# Designing an antibody Fv against a bacterial DUF386 protein

A phenylalanine sits in a loop of this bacterial DUF386 domain-containing protein, flanked by polar residues and close to more aromatic rings from a helix and a strand. This mixed surface is the site that our antibody Fv faces.

Target sequence: MALAGMLDELIARVKDKKLLPGLQFLQALSPDFMAQKGPGFVGRFEIEEENLFALHQVYATSPESAARFEGHKKYIDLQYILGGEERILLTRLDELEPSVPYDEEKDIAFYKPKVWGEIILKAGMVAVFYPKDLHAPGLSTASGPSIVRKTVVKVRI

Starting design: VH: QVQLVESGGGLVQPGGSLRLSCAASGFTFSKYDMSWVRQAPGKGLEWVSAINSDGGSTYYADSVKGRFTISRDNSKNTLYLQMNSLRAEDTAVYYCARSNLGSDTFGVIGVWGQGTLVTVSS VL: QSALTQPASVSGSPGQSITISCTGTSSFDIDTYHLSWYQQHPGKAPKLMIYGVSFRLSGVSNRFSGSKSGNTASLTISGLQAGDEADYYCSSLDESERKLVFGTGTKVEIK

Structure prediction before any mutation:
Amino acid sequence: MALAGMLDELIARVKDKKLLPGLQFLQALSPDFMAQKGPGFVGRFEIEEENLFALHQVYATSPESAARFEGHKKYIDLQYILGGEERILLTRLDELEPSVPYDEEKDIAFYKPKVWGEIILKAGMVAVFYPKDLHAPGLSTASGPSIVRKTVVKVRI
Amino acid sequence: QVQLVESGGGLVQPGGSLRLSCAASGFTFSKYDMSWVRQAPGKGLEWVSAINSDGGSTYYADSVKGRFTISRDNSKNTLYLQMNSLRAEDTAVYYCARSNLGSDTFGVIGVWGQGTLVTVSS
Amino acid sequence: QSALTQPASVSGSPGQSITISCTGTSSFDIDTYHLSWYQQHPGKAPKLMIYGVSFRLSGVSNRFSGSKSGNTASLTISGLQAGDEADYYCSSLDESERKLVFGTGTKVEIK
Repeated sequence: MALAGMLDELIARVKDKKLLPGLQFLQALSPDFMAQKGPGFVGRFEIEEENLFALHQVYATSPESAARFEGHKKYIDLQYILGGEERILLTRLDELEPSVPYDEEKDIAFYKPKVWGEIILKAGMVAVFYPKDLHAPGLSTASGPSIVRKTVVKVRI
Repeated sequence: QVQLVESGGGLVQPGGSLRLSCAASGFTFSKYDMSWVRQAPGKGLEWVSAINSDGGSTYYADSVKGRFTISRDNSKNTLYLQMNSLRAEDTAVYYCARSNLGSDTFGVIGVWGQGTLVTVSS
Repeated sequence: QSALTQPASVSGSPGQSITISCTGTSSFDIDTYHLSWYQQHPGKAPKLMIYGVSFRLSGVSNRFSGSKSGNTASLTISGLQAGDEADYYCSSLDESERKLVFGTGTKVEIK
């Protein structure tokens, strides 16, 4: 089930303790982390090898017409915004077939469901997506396009 | 379980050549950038060379450029450093190093070997 | 000479706090994405302690903290203990030259 909120508040109330090391990694990132990186940047940092790692990203948000729903099987996503803002569309996994087959190497499949809801993430906020929490990230808010600095921590199931 | 084991160090005369090897285990070698880092006795760490995960790009410190060649054999999980035209100032412990970042950078080292000593002396 | 300068040594008494500085030259801006700290005990390989300015790796005591102000990074060790006697190195990537740069190194001594 997707959860979202300010990072420190979510850490204080999280029930699933396996998320704590990843949330604490995010909490330790300095405010100017990636300040020298521009749109198109992609990076990776292994916290605990394949069991816990971070994907760092800088990009411009896209219009809703470019939305692409994705799901995972091996990892929980902790999606943290260091700067900018983005809209993430939500749906439920209700026996859906992927429109793009699951890729074992990338731990991803894509879907074409109807939109159920959305989350607006701003700097300092984190969203938690379990494997069955399909989401379409990276979208512009009503404020228009934004340059987003995001870290996604992958927590192995 | 992740392990890097260097070999091939030893005593060599100035002008000589030596080839270092690093055997990697416990991880998917072909996914990581690799580096050599050296440390002269009583001195600090000096980055020597790096190679990207597929071997397509190589990078060298100015002090070794033209004399040292880094390479890897992903089928054997082995990193190499060919050192030619050796000088006294190349005397150091040489560490095999695995990047902690993905294949797009070698800028942070997450795993170090225990090192192999190279002594360049008459 | 290295583009990242550290003091040659820093000393303190057990229980005190010390700070190790790491300053980039005028031609080298420290990249916060790559800024890291390594600890090396005598005869041992270095160990990554801090990533990305301030993140402590697993197993690293919370007595260690990293920060950055301007072009100077700092590693602070609070509650200094005998086991903290070691050499400490900062590092960052020179993006323009595609070279990994280590700081000059700091020996921490307990008096």

All structures and binding outcomes here are computed predictions, not measurements. Numbering is sequential along each chain. Binder residues are marked VH or VL, and unmarked residues belong to the target.

In the starting model, VL Y33, VL Y51 and VL F55 cover the loop phenylalanine, F33, and its neighbours F25, F41 and F45. VL D31 and VL E95 form salt bridges with K37, while VH meets the strand at F45 and E46. Each round mutates the current lead, the best design so far, and is compared with it.

## Round 1

True or false: VH Y32->D, VL D31->T and VL Y33->K together would boost predicted affinity.

Result: False; predicted affinity falls sharply, and the starting design stays. The variant has no reliable pose. It gives up the hydrogen bond from VH Y32 to E46, the salt bridge from VL D31 to K37, and the VL Y33 ring against F33, K37, F41 and H56. Like charges near E46 and K37 may add to the damage, but no single mutation can be blamed.

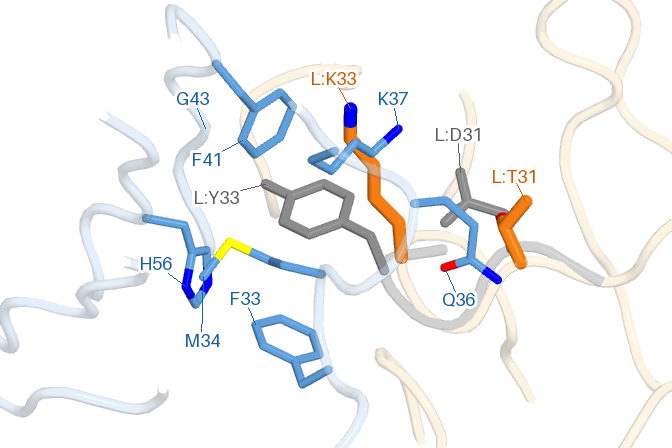
VL Y33->K and VL D31->T laid onto the earlier pose near F33, K37 and F41, with old side chains gray, new ones orange and target residues blue. Dashes in these pictures mark polar contacts in a single prediction; a bond that most other predictions lack is treated as absent in the text.

## Round 2

True or false: the VH L101->T variant is predicted to bind less tightly than the current lead.

Result: False; it is predicted to bind more tightly and becomes the lead. This CDR-H3 position trades leucine's contact with F45 for threonine's contact with R44. A smaller, polar side chain plausibly suits the charged stretch of strand around R44.

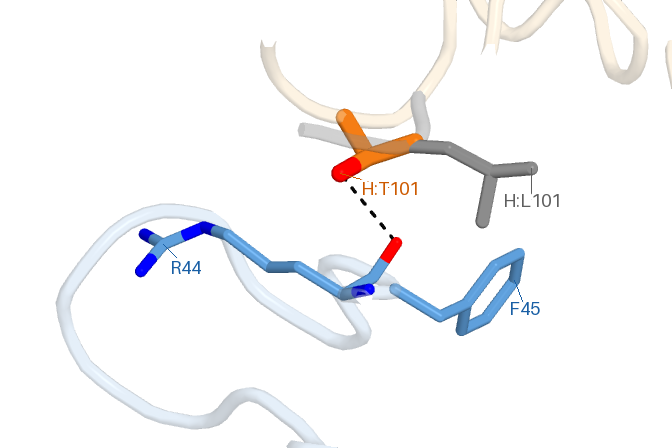
VH L101->T beside R44 and F45.

## Round 3

In what direction, if any, would VL T32->V, VL Y33->N and VL S54->P move predicted binding?

Result: Steeply downward, so the lead stays. No dependable pose emerges. In the lead, VL T32 hydrogen-bonds to Q36 and the loop backbone, and VL S54 to the backbone of A28 and S30. Valine and proline lack their hydroxyls, and asparagine cannot cover F33 and F41 as tyrosine does. Any of these losses could matter.

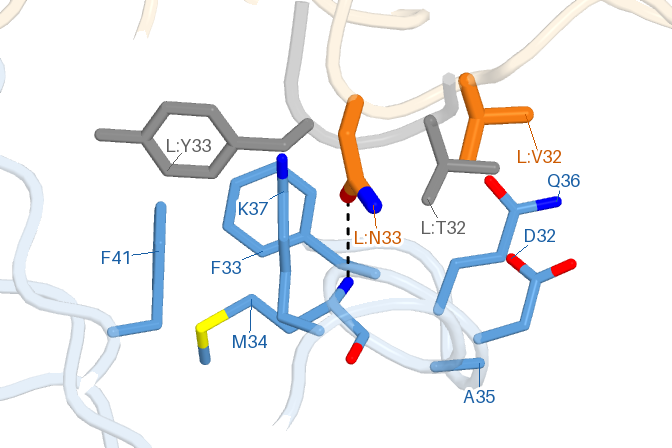
VL Y33->N and VL T32->V near D32, F33, Q36 and F41.

## Round 4

True or false: VL Y33->D, VL Y51->S and VL F55->I would raise predicted affinity.

Result: False; predicted affinity drops heavily, and the mutations are discarded. The model cannot place this variant with confidence. Framework residue VL Y51 normally rests against F25, F33 and F45, and VL F55 against F25, A28 and F45. Removing these rings along with VL Y33 probably leaves too little to cover the hydrophobic patch.

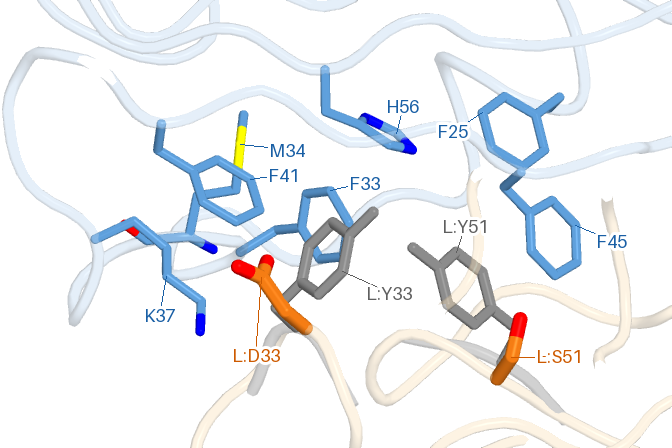
VL Y33->D and VL Y51->S laid onto the earlier pose near F25, F33, F41 and F45.

## Round 5

True or false: the VL L57->P variant is expected to bind less tightly than the current lead.

Result: True; predicted binding is much weaker, and leucine stays. It only grazes F45, and proline makes no lasting contact. Elsewhere, VL Y33 exchanges a hydrogen bond to the R44 backbone for one between its own backbone and that of F33. These changes hardly explain so large a fall; proline may distort CDR-L2, which carries VL S54 and VL F55.

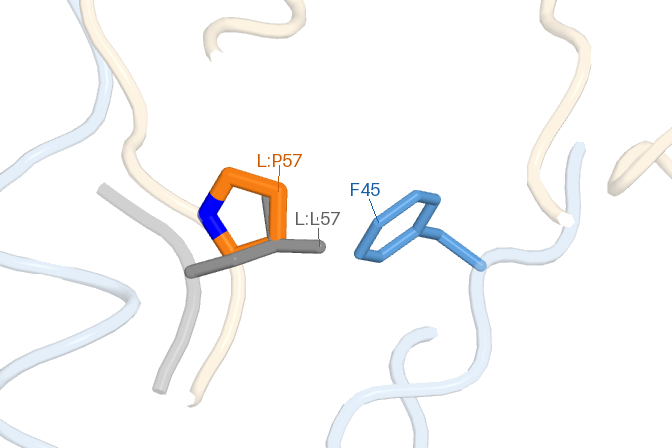
VL L57->P beside F45.

## Round 6

In what direction, if any, would VL T32->K move predicted binding?

Result: Neither; it stays about level, and the lead is unchanged. Lysine forms a salt bridge with the target's D32 but gives up threonine's hydrogen bonds to Q36 and the backbone of D32 and M34. Gain and loss appear to cancel.

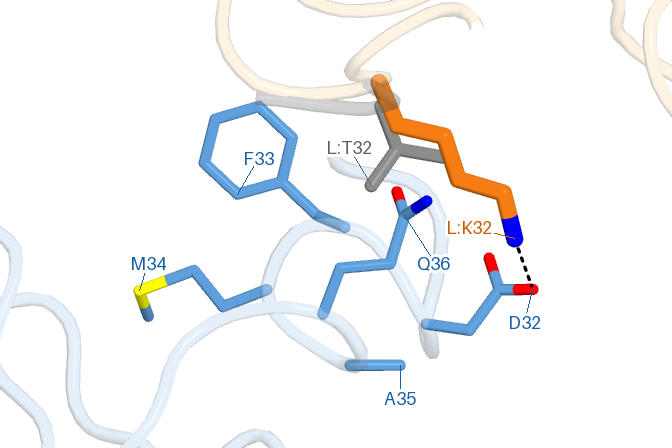
VL T32->K beside the target's D32, M34 and Q36.

## Round 7

True or false: VL S54->F would boost predicted affinity.

Result: False; predicted affinity goes far down, so serine stays. Phenylalanine leans on S30 but cannot reproduce serine's hydrogen bonds to the A28 and S30 backbone. VL T32 and VL Y33 also lose contacts, suggesting that the bulky ring shifts the whole fit.

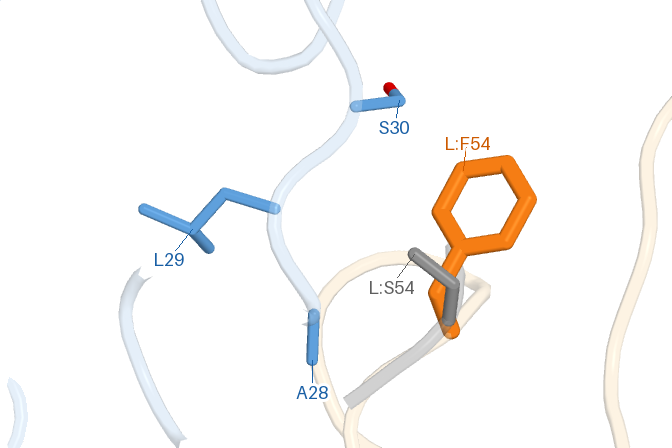
VL S54->F beside A28, L29 and S30.

## Round 8

True or false: the variant with VH N100->Y, VL Y51->S and VL V53->H is predicted to bind less tightly than the current lead.

Result: True, by a wide margin, and it is set aside. Its pose is uncertain. VH N100 had touched F45 and hydrogen-bonded to the E46 backbone, while VL V53 lay against S30. Larger replacements may crowd both spots, and serine strips the VL Y51 ring from the aromatic patch. These effects cannot be separated.

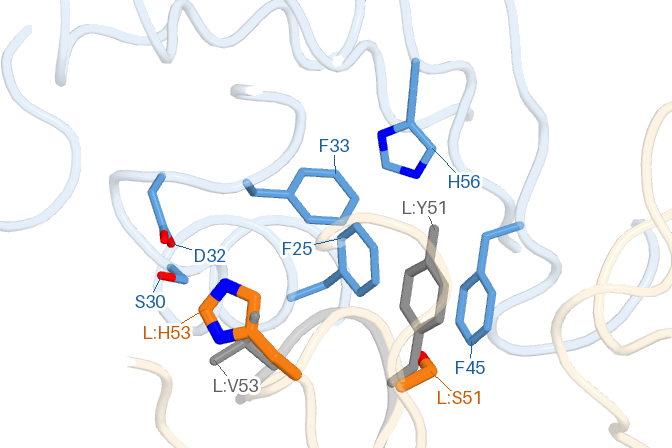
VL V53->H and VL Y51->S laid onto the earlier pose near F25, S30, F33 and F45.

## Round 9

In what direction, if any, would VL D31->L, VL Y33->M and VL F55->E move predicted binding?

Result: Far downward, leaving the lead in place. Again there is no trustworthy pose. Leucine cannot form a salt bridge with K37, methionine lacks tyrosine's flat face, and glutamate would put a charge against F25 and F45. All are plausible contributors.

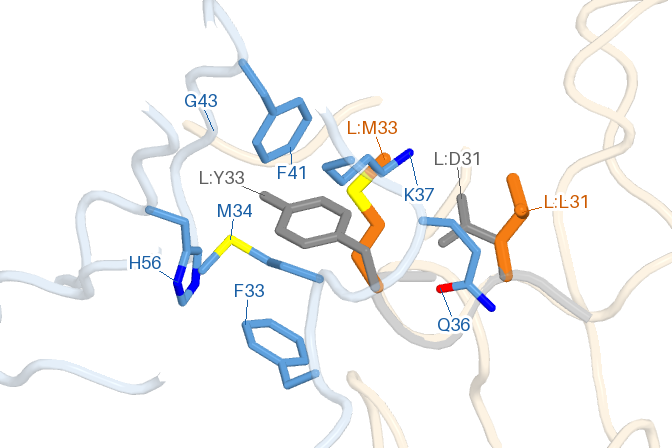
VL Y33->M and VL D31->L laid onto the earlier pose near F33, K37 and F41.

## Round 10

True or false: VL T32->D would raise predicted affinity.

Result: True; predicted affinity goes up, and this becomes the lead. Aspartate gives up threonine's hydrogen bonds, makes a new one to S30, and lies against the target's D32 and F33. Elsewhere, VL Y33 loses contact with M34, and VL V53 with S30. The S30 bond may help, but the contacts do not fully explain the gain. Charge pairing alone would have favored the lysine of round 6 over an acid beside another acid.

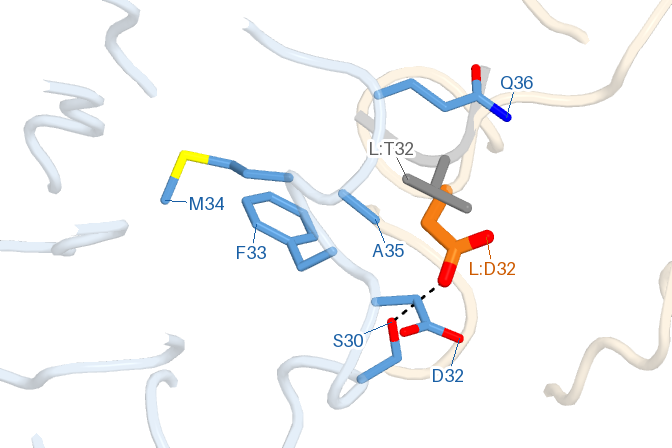
VL T32->D beside the target's S30, D32 and F33.

## Round 11

True or false: the VL F55->R variant is expected to bind less tightly than the current lead.

Result: True; predicted binding is far weaker, and phenylalanine stays. This mutation alone leaves the model without a reliable pose. The surface formed by F25, A28 and F45 is nonpolar, so it probably suits a ring much better than a flexible, charged arginine.

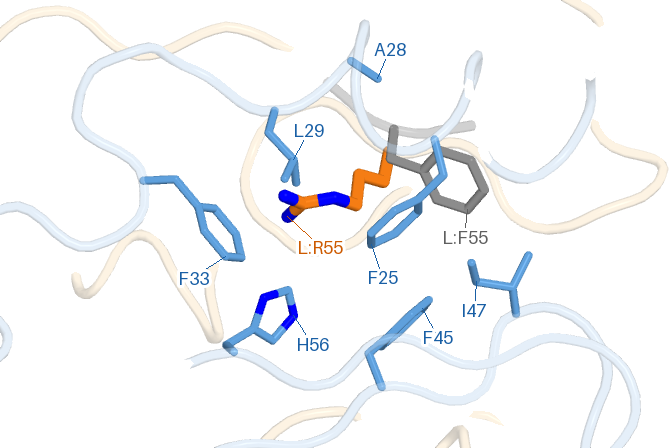
VL F55->R laid onto the earlier pose near F25, A28 and F45.

## Round 12

In what direction, if any, would VH N100->T, VL D32->T and VL E95->M move predicted binding?

Result: Sharply downward, so none is kept. VH T100 still touches F45 but loses the bond to the E46 backbone. VL M95 merely brushes K37, where glutamate formed a salt bridge, and a bridge between VH R98 and E49 also disappears. VL T32 regains its bonds to Q36 but reverses the gain of round 10. The fall may reflect several of these losses.

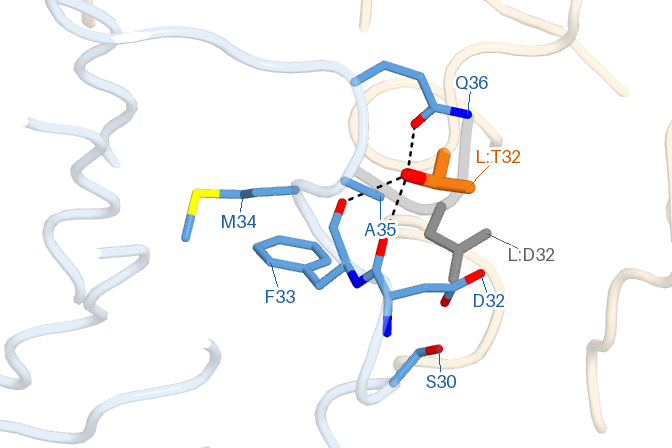
VL D32->T beside the target's S30, D32 and Q36.

## Round 13

True or false: VH T101->L would boost predicted affinity.

Result: False; predicted affinity goes down, and threonine stays. Both side chains touch R44 here, so the contacts do not explain the difference. The outcome agrees with round 2, however, supporting a preference for something smaller or more polar than leucine.

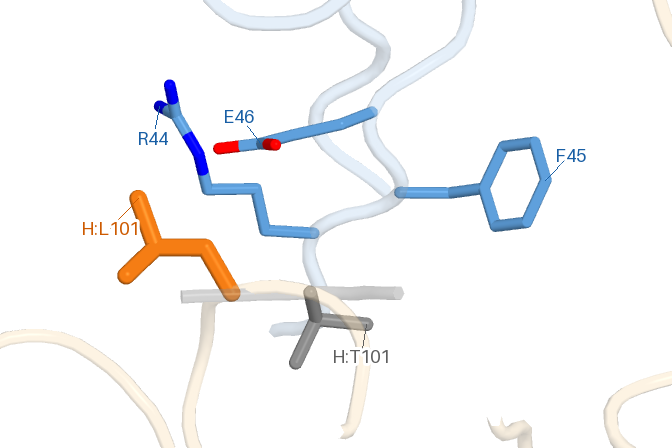
VH T101->L beside R44, F45 and E46.

## Round 14

True or false: the variant with VH T101->S, VH S103->T and VH G110->Q is predicted to bind less tightly than the current lead.

Result: False; it is predicted to bind more tightly, and all three mutations enter the lead. VH S101 keeps the R44 contact, hydrogen-bonds to that residue's backbone and reaches E46. VH T103 and VH Q110 only skim V42 and E46, respectively, from positions that had no lasting contact. The VL I30 backbone gains a bond to Q36, while the VH R98 bridge to E49 and the VL Y51 contact with F25 are lost. Serine's new bond is an appealing explanation, but no variant isolates it.

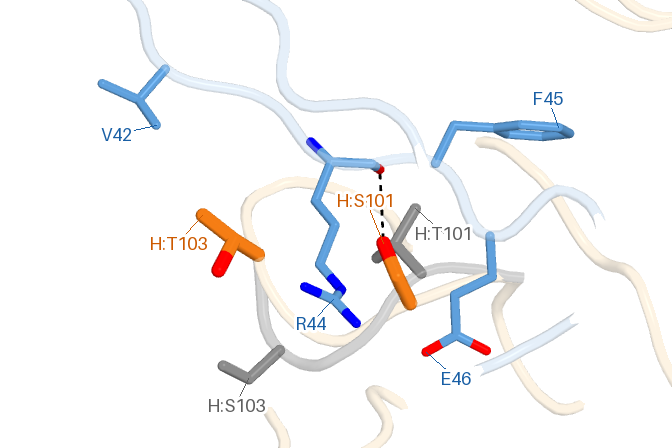
VH T101->S and VH S103->T near V42, R44 and E46.

## Round 15

In what direction, if any, would VL Y33->D move predicted binding?

Result: Steeply downward, and tyrosine stays. Aspartate still touches F33 and forms a salt bridge with K37, but loses F41, H56 and the backbone bond to F33. VL D32 also loses its bond to S30. New contacts from VH R98 and VL Y51 do not make up for this, suggesting that the ring's broad coverage is worth more than an added charge pair.

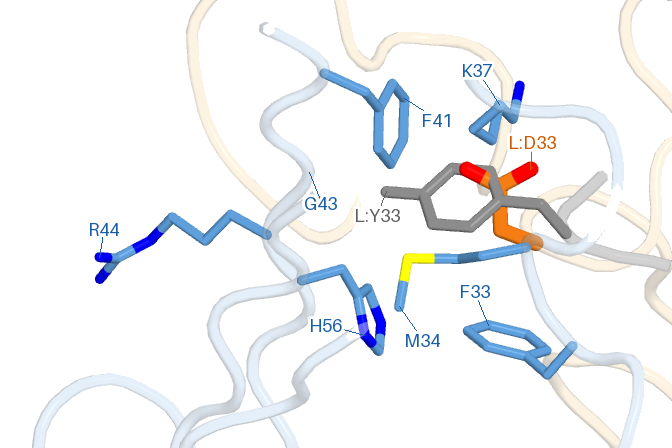
VL Y33->D near F33, K37, F41 and H56.

## Round 16

True or false: VL D29->E would raise predicted affinity.

Result: False; predicted affinity stays about level, and the lead keeps aspartate. The longer glutamate lies against Q36 and hydrogen-bonds to it, where aspartate scarcely reached. Such a bond at the rim may do little more than replace one to water.

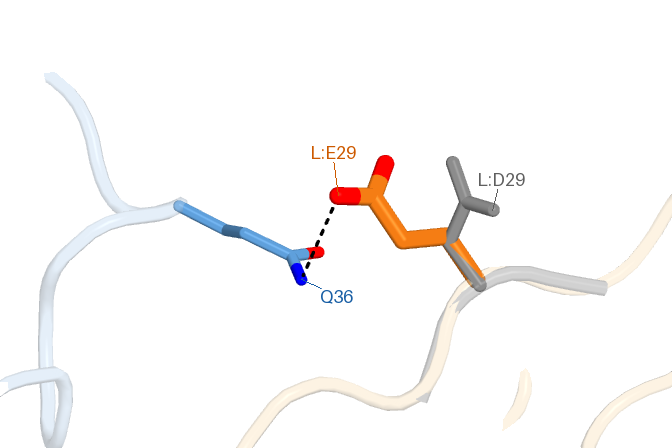
VL D29->E beside Q36.

## Round 17

True or false: the variant with VH Y32->E, VH N100->H and VL Y33->E is expected to bind less tightly than the current lead.

Result: True; predicted binding is far weaker, and the lead stands. No convincing pose is found. The mutations replace both residues that hydrogen-bond to E46, put an acid near it, and remove the ring beside F33 and F41. Round 15 suggests that losing this ring could be enough, though the VH mutations may contribute.

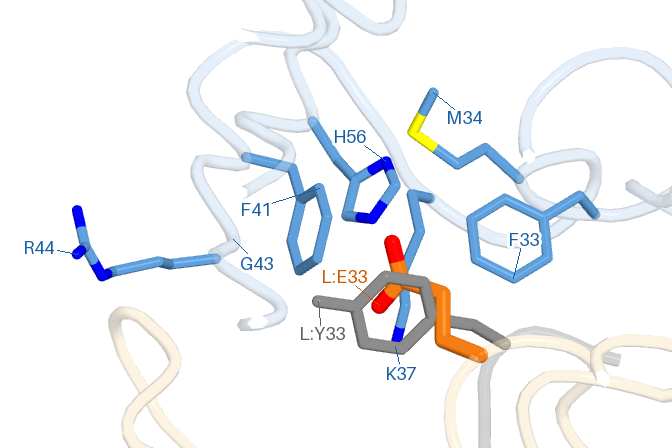
VL Y33->E laid onto the earlier pose near F33, K37, F41 and H56.

## The final design

The best design is the lead from round 14, carrying VH L101->S, VH S103->T, VH G110->Q and VL T32->D relative to the start. It is predicted to bind far better than the starting design, and its interface is modelled with confidence.

Final design: VH: QVQLVESGGGLVQPGGSLRLSCAASGFTFSKYDMSWVRQAPGKGLEWVSAINSDGGSTYYADSVKGRFTISRDNSKNTLYLQMNSLRAEDTAVYYCARSNSGTDTFGVIQVWGQGTLVTVSS VL: QSALTQPASVSGSPGQSITISCTGTSSFDIDDYHLSWYQQHPGKAPKLMIYGVSFRLSGVSNRFSGSKSGNTASLTISGLQAGDEADYYCSSLDESERKLVFGTGTKVEIK

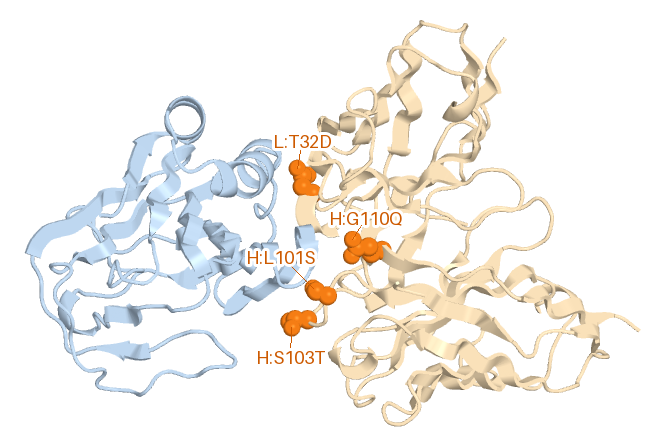
The whole final complex, with the target pale blue, the binder pale orange and side chains that differ from the start as orange spheres.

## What this target wants

The predictions favor aromatic rings over the target's phenylalanines: VL Y33 against F33 and F41, and VL F55 against F25 and F45. VL Y51 lies between F33 and F45 and looks worth keeping, although it is never changed alone.

Around this core, they favor compact polar side chains: VL S54 at the A28 and S30 backbone, VL D32 reaching S30, and serine or threonine at VH 101 beside R44. VL D31 and VL E95 pair with K37, and VH Y32 and VH N100 hydrogen-bond to E46, but support for these four comes only from contacts and combined mutations.

The predictions argue against a charge in place of VL Y33 or VL F55, a bulky ring at VL 54, proline at VL 57 and leucine at VH 101. They also give no reason to chase salt bridges or rim hydrogen bonds for their own sake, least of all at the cost of a ring in the aromatic core.